# Side chains at the interface of a minibinder and a Pseudomonas GNT I protein

The target is the Pseudomonas gluconate periplasmic binding protein with phosphoribosyltransferase domain, GNT I system.

Target sequence: MSPLKTLSERMLRALNWRASGRCLLCDANADNPPLAICSGCEADLPWLGAHCLVCALPLTHHGLTCGECLKRRPSFARVEAPWRYEFPVASLINRFKHRADMPFGRLLADLLTQHVQHALDQGLPRPDGLIAVPLSRTRQRQRGFNQAQMLSQWLSRQLHIDTLKDVLIRTADAPAQQQLDARSRKRNLRHAFNLHPDASVNGLHLALVDDVLTTGATADTLARLLLRAGATRVDVYCLARTPKPGDST

Starting minibinder sequence: MKKKYTEEEKAFYLSIYDEIIEFMKDIREQYAATGDPEDLENVKEAEKIIEAYKNQRKKFEEETQ

All structures and binding effects described here are computed rather than measured.

## The first helix and the far end of the second

Trial 1 is Phe23Val, in the binder's first helix, where the phenylalanine rests against target Leu7, Met11 and Met150. The replacement is predicted to be affinity-neutral, so the parent sequence, the best design so far, stays as it is. Valine keeps the methionine contacts and trades target Leu7 for Met102, which suggests that this hydrophobic patch does not need an aromatic ring.

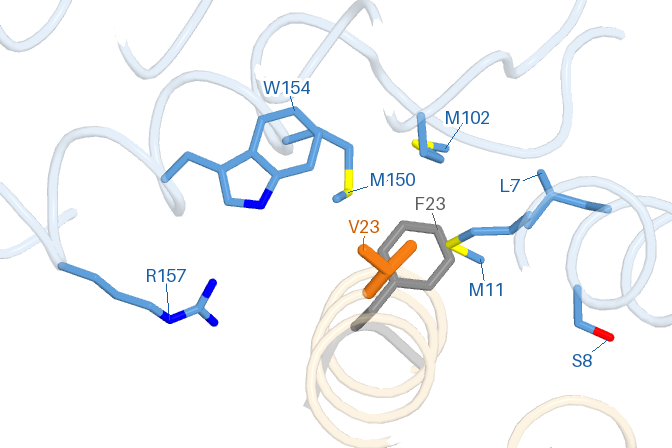
Phe23Val near target Leu7, Met11, Met102 and Met150, with the old side chain gray, the new one orange and target residues blue. In every panel, a dashed line is a polar contact in that particular model; the description keeps to bonds found in a majority of the models.

Trial 2, Lys58Arg, changes a residue late in the second helix that has no lasting contact with the target. With this replacement, predicted binding should persist essentially unchanged, and lysine stays. Arginine preserves the charge and finds no steady partner either.

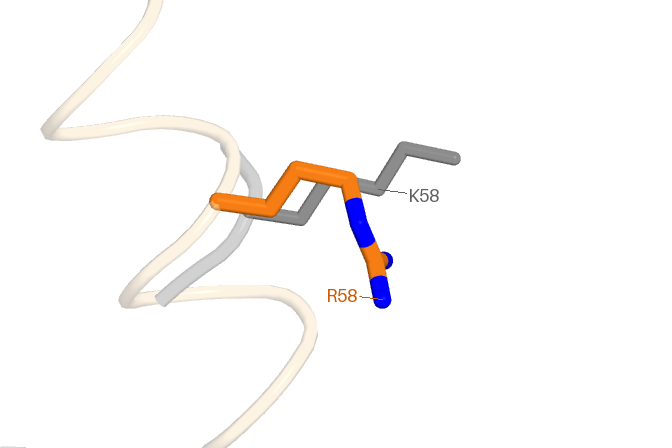
Lys58Arg, with no target residue near enough to be drawn.

Trial 3, Ile16Val, shortens a first-helix side chain lying against target Leu15. The variant roughly matches the parent sequence in predicted binding and is not kept. Valine still reaches Leu15, so the extra carbon of isoleucine seems to add little.

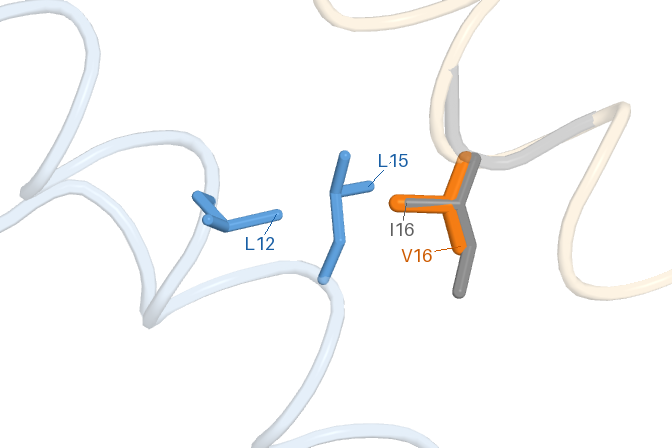
Ile16Val beside target Leu12 and Leu15.

Trial 4, Phe23Ile, returns to the ring that touches target Leu7, Met11 and Met150. The predicted effect on binding is strongly favorable, and Ile23 enters the parent sequence. Isoleucine sits against target Met11, Met102 and Met150, while binder Gln30 settles onto target Asn146 and binder Ile27 leaves target Leu7. Valine has the same partners without the benefit, so their identity cannot explain the gain. Probably a branched side chain suits the space among these flexible methionines, and isoleucine fills it more completely.

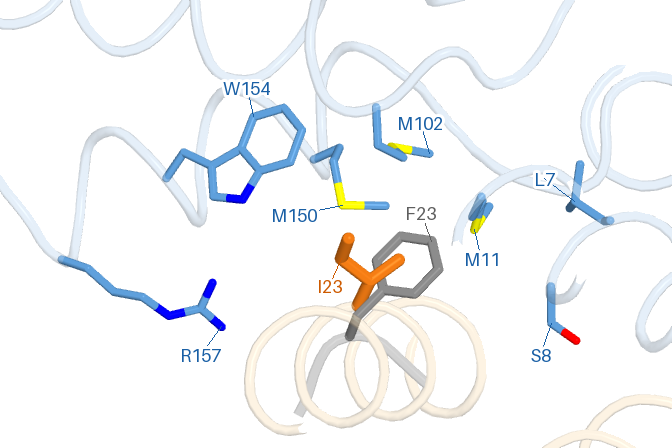
Phe23Ile among target Leu7, Met11, Met102, Met150 and Trp154.

Trial 5 is Ile16Glu, at an isoleucine that now touches target Leu15 and Asn16. The prediction classes it as severely affinity-reducing, and it is dropped. No reliable bound arrangement emerges, so there are no new contacts to read. In this sequence, exchanging hydrophobic packing for a charge may cost more than it returns.

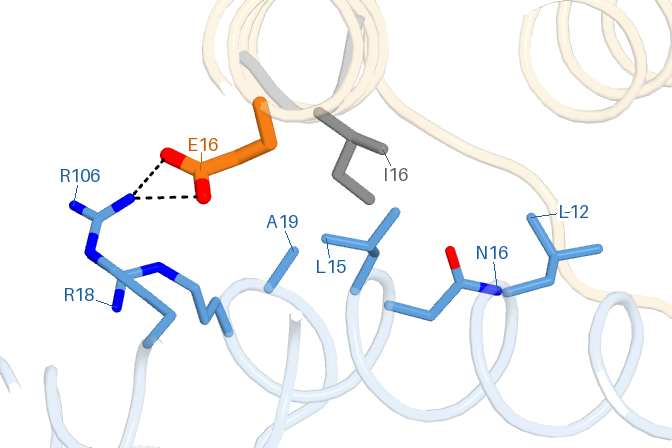
Ile16Glu near target Leu15, Asn16, Arg18 and Arg106.

Trial 6, Tyr53Leu, replaces a second-helix tyrosine that hydrogen-bonds to the side chain and backbone of target Ser8 and leans on both Ser8 and Leu12. With leucine there, binding is expected to weaken sharply, so tyrosine stays. The binder can no longer be placed with confidence. Leucine is shorter and its side chain cannot hydrogen-bond, and either shortcoming could matter.

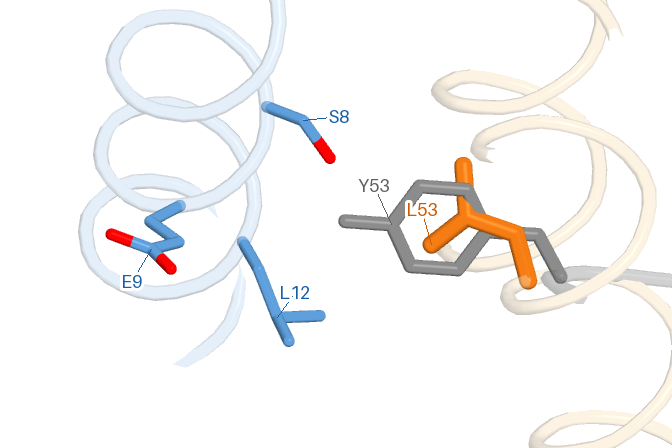
Tyr53Leu opposite target Ser8, Glu9 and Leu12.

Trial 7 is Ile16Glu + Gln56Leu. Binder Ile16 touches target Leu15 and Asn16, while Gln56, in the binder's second helix, has no stable partner on the target. The pair outperforms the parent sequence in predicted binding, and both replacements are carried forward.

Glu16 keeps the contact with target Leu15 and forms salt bridges to Arg18 and Arg106. Its neighbors adjust: binder Phe12 gains target Arg18 and Pro34, binder Tyr13 gains target Leu15, and binder Glu19 lets go of Leu15 and Arg18. Glutamate looks well suited here, with its methylenes against a leucine and its carboxylate beside arginines. Yet it fares badly in trial 5, which differs only in lacking Leu56. That leucine makes no steady target contact, so the contacts do not explain the rescue; an effect on the binder's own helices is one possibility.

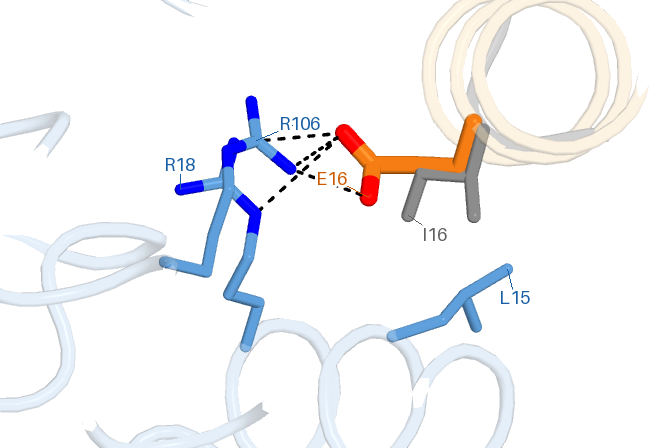
Ile16Glu with target Leu15, Arg18 and Arg106, the old binder superimposed on the new pose.

## Along the target's N-terminal helix

Trial 8 is Phe12Leu + Asn42Met. In the first helix, Phe12 covers target Arg18, Ala19 and Pro34; in the second, Asn42 touches target Leu4. The computed effect on binding is strongly detrimental, and neither replacement is kept. Binder Leu12 touches target Leu15 and Ala19 but misses Arg18 and Pro34, while Met42 stays on Leu4. Binder Ile23 also loses target Met150 and Trp154. The first helix may be sitting differently, though this trial alone cannot say which replacement is responsible.

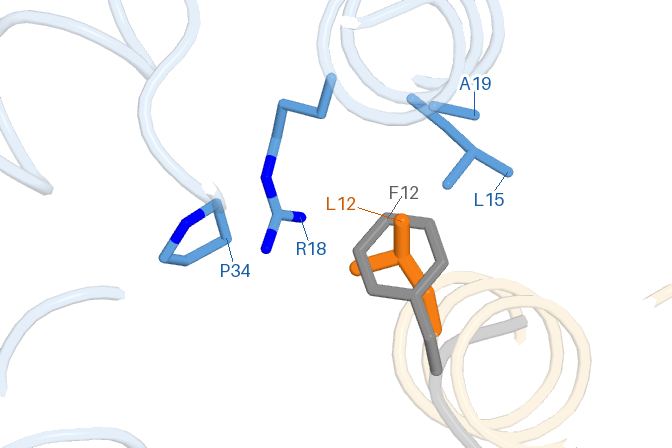
Phe12Leu with target Leu15, Arg18, Ala19 and Pro34.

Trial 9, Asn42Phe, changes only the asparagine beside target Leu4. This mutant is classed as affinity-reducing in the prediction and is set aside. The ring reaches target Leu4 and Arg141, while binder Tyr31 loses Leu4 and gains a hydrogen bond to the backbone of target Gly144. A rigid ring may be too bulky here, although the contacts show no clear cause.

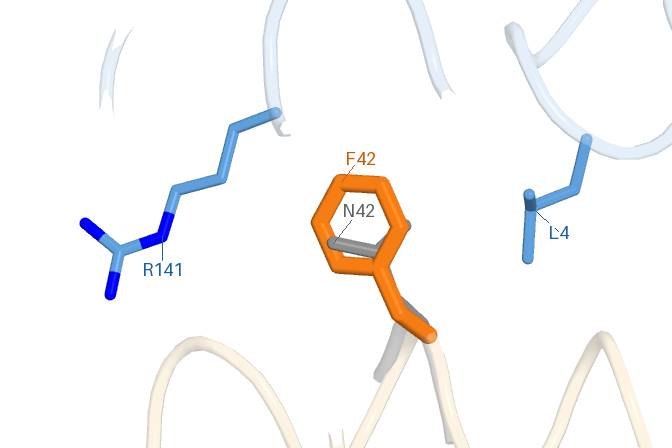
Asn42Phe beside target Leu4 and Arg141.

Trial 10, Glu16Gln, neutralizes the side chain that lies on target Leu15 and pairs with Arg18 and Arg106. When it is applied, modelled binding should weaken greatly, and Glu16 stays. The variant has no dependable placement on the target. Glutamine is nearly the same size, so the charge is probably what matters in this Leu56 background, even though uncharged isoleucine and valine both serve in the starting one.

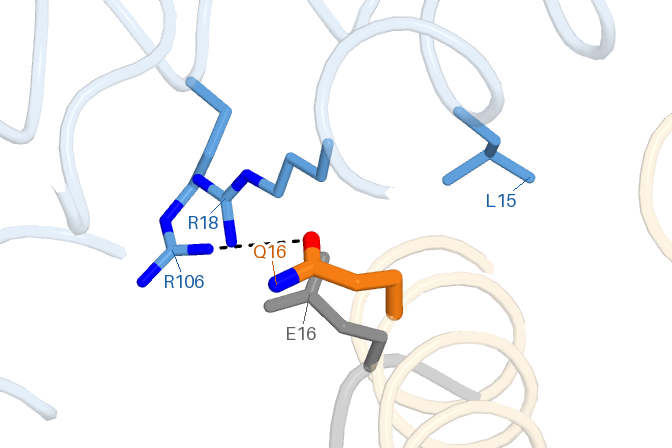
Glu16Gln near target Leu15, Arg18 and Arg106.

Trial 11, Tyr53Trp, enlarges the aromatic residue that hydrogen-bonds to target Ser8 and rests on Leu12. The variant is predicted to outperform the parent sequence and takes its place. Tryptophan still hydrogen-bonds to Ser8, though no longer to its backbone, and still covers Leu12. Elsewhere, binder Glu22 gains a salt bridge to target Arg157, and binder Met24 leaves target Met11. Taken with the leucine result, this suggests a site that favors a broad ring carrying a hydrogen-bond donor.

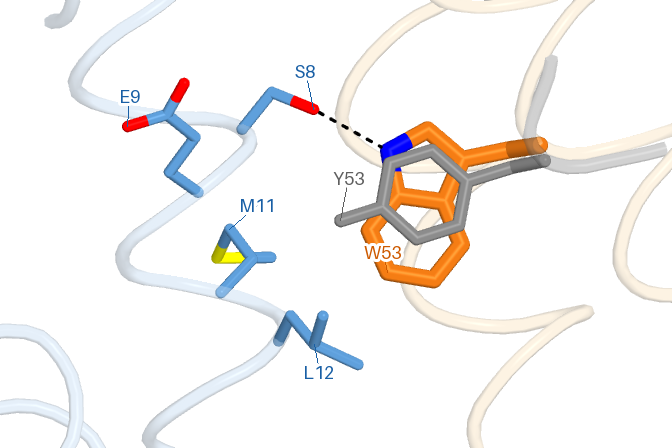
Tyr53Trp opposite target Ser8, Glu9, Met11 and Leu12.

Trial 12 is Asn42Met alone, again at the contact with target Leu4. Its predicted effect on binding is neutral, so asparagine stays. Methionine keeps Leu4, and binder Tyr31 changes partners just as in trial 9, so that shift is unlikely to explain the phenylalanine penalty. A flexible chain may simply be easier to accommodate. The result also points toward Phe12Leu as the trouble in trial 8, although the parent sequence now differs at position 53.

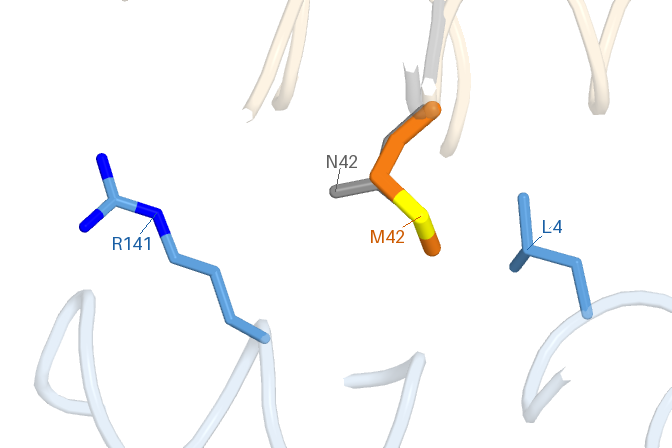
Asn42Met beside target Leu4 and Arg141.

## The polar margins

Trial 13, Glu38Lys, reverses the charge of a second-helix residue that lies against target Arg141 and forms a salt bridge with it. The mutant is computed to be affinity-neutral and is not adopted. Lysine still touches Arg141 despite the like charge, while binder Tyr31 gains a hydrogen bond to the backbone of target Gly144 and binder Glu45 reaches target Lys5. Binder Asp36 and Asp39 also pair with Arg141, which probably makes Glu38 dispensable.

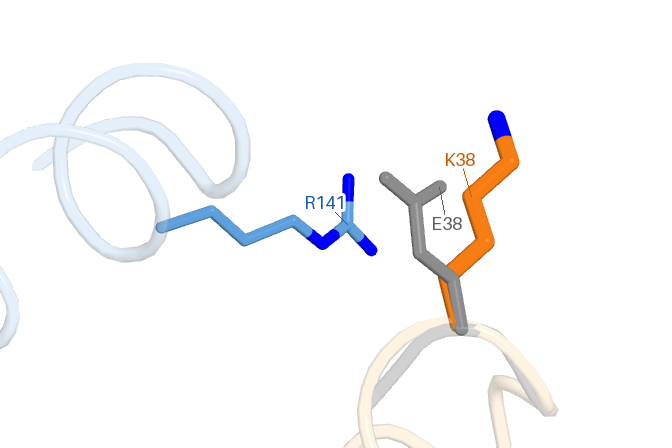
Glu38Lys next to target Arg141.

Trial 14, Ser15Gln, changes a first-helix residue whose backbone hydrogen-bonds to target Arg157. With glutamine in place, predicted binding should stay much the same, and serine is retained. Glutamine only grazes Arg157, and binder Glu22 loses its salt bridge to that arginine, so neither interaction appears decisive.

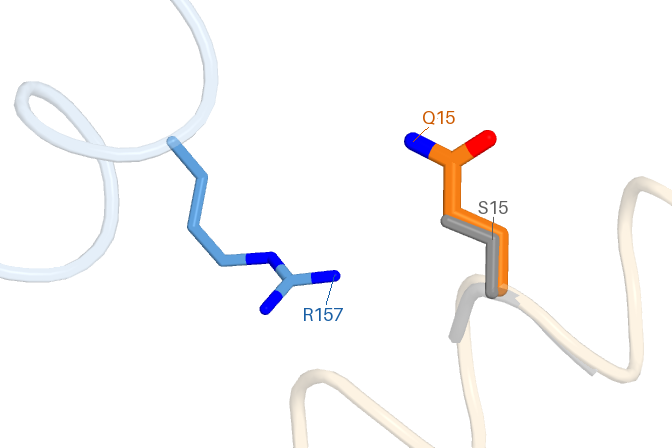
Ser15Gln next to target Arg157.

Trial 15, Glu45Phe, replaces a second-helix glutamate that hydrogen-bonds to target Ser2 and lies against Leu4. The variant falls far short of the parent sequence in predicted binding and is discarded. No trustworthy complex is obtained. Phenylalanine cannot reproduce the hydrogen bond and may crowd the target's N-terminus, but one variant cannot separate these explanations.

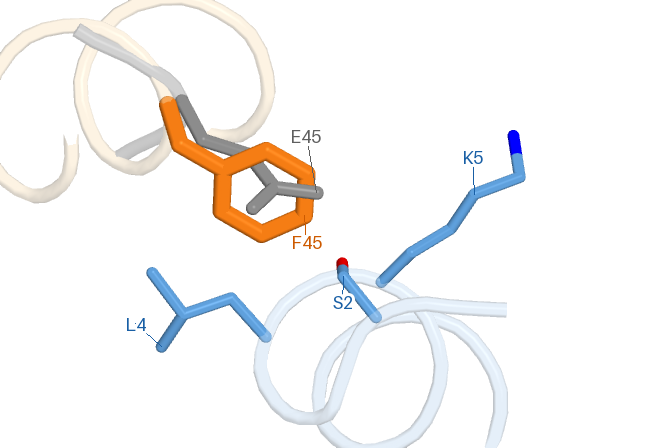
Glu45Phe with target Ser2, Leu4 and Lys5, the variant superimposed on the earlier design's pose.

Trial 16, Tyr31Ile, removes a first-helix ring that touches target Leu4, Gln140 and Arg141 and hydrogen-bonds to the Gln140 backbone. The modelled effect on binding is neutral, and tyrosine stays. Isoleucine retains only Leu4, while binder Gln30 settles against target Gln149 and binder Asn42 leaves Leu4. The ring's polar partners apparently contribute little, or their loss is offset nearby.

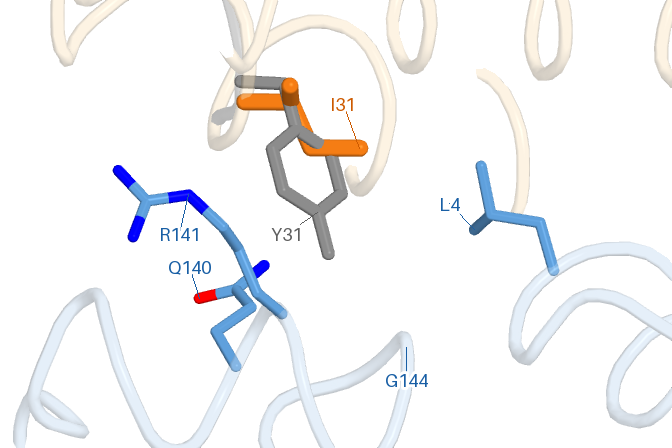
Tyr31Ile among target Leu4, Gln140, Arg141 and Gly144.

Trial 17, Gln30Ser, shortens a first-helix residue that brushes target Gln140, Asn146 and Gln149. The prediction classes it as affinity-neutral, leaving the parent sequence unchanged. Serine hydrogen-bonds to Gln140, binder Asp26 now bonds to Gln149 through its backbone instead of its side chain, and binder Glu22 loses target Arg157. These polar exchanges seem roughly to cancel.

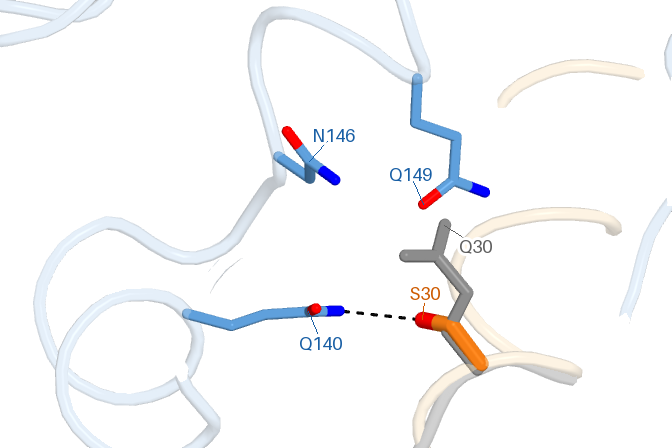
Gln30Ser near target Gln140, Asn146 and Gln149.

## The interface as a whole

The best design is that of trial 11, carrying Ile16Glu + Phe23Ile + Tyr53Trp + Gln56Leu. It is predicted to bind far better than the start, with a confidently modelled interface.

Final sequence: MKKKYTEEEKAFYLSEYDEIIEIMKDIREQYAATGDPEDLENVKEAEKIIEAWKNLRKKFEEETQ

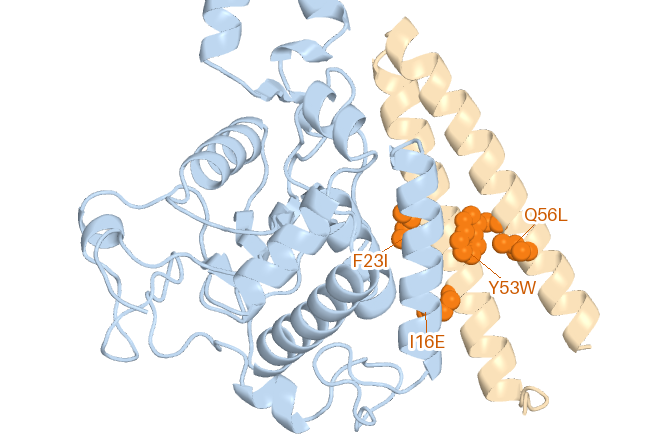
The final complex, with the target pale blue, the binder pale orange and the side chains that differ from the start as orange spheres.

The predictions favor a binder that covers the hydrophobic face of the target's N-terminal helix and satisfies the polar groups beside it. At binder position 23 they prefer isoleucine to phenylalanine or valine, against target Met11, Met150 and Trp154. At 53 they prefer an aromatic hydrogen-bond donor, with tryptophan ahead of tyrosine, facing target Ser8 and Leu12. At 16 they favor glutamate toward target Arg18 and Arg106, but only in the company of binder Leu56. They also support keeping binder Glu45 by target Ser2 and, less directly, binder Phe12 over target Arg18, Ala19 and Pro34.

Acidic binder residues face target Arg137, Arg141, Arg157 and Lys165, but an individual polar contact can be expendable: the replacements tried at binder positions 15, 30, 31 and 38 leave predicted binding about the same. What the predictions disfavor is leucine at 53, phenylalanine at 42 or 45, the Phe12Leu + Asn42Met pair, glutamine in place of Glu16, and Glu16 without Leu56.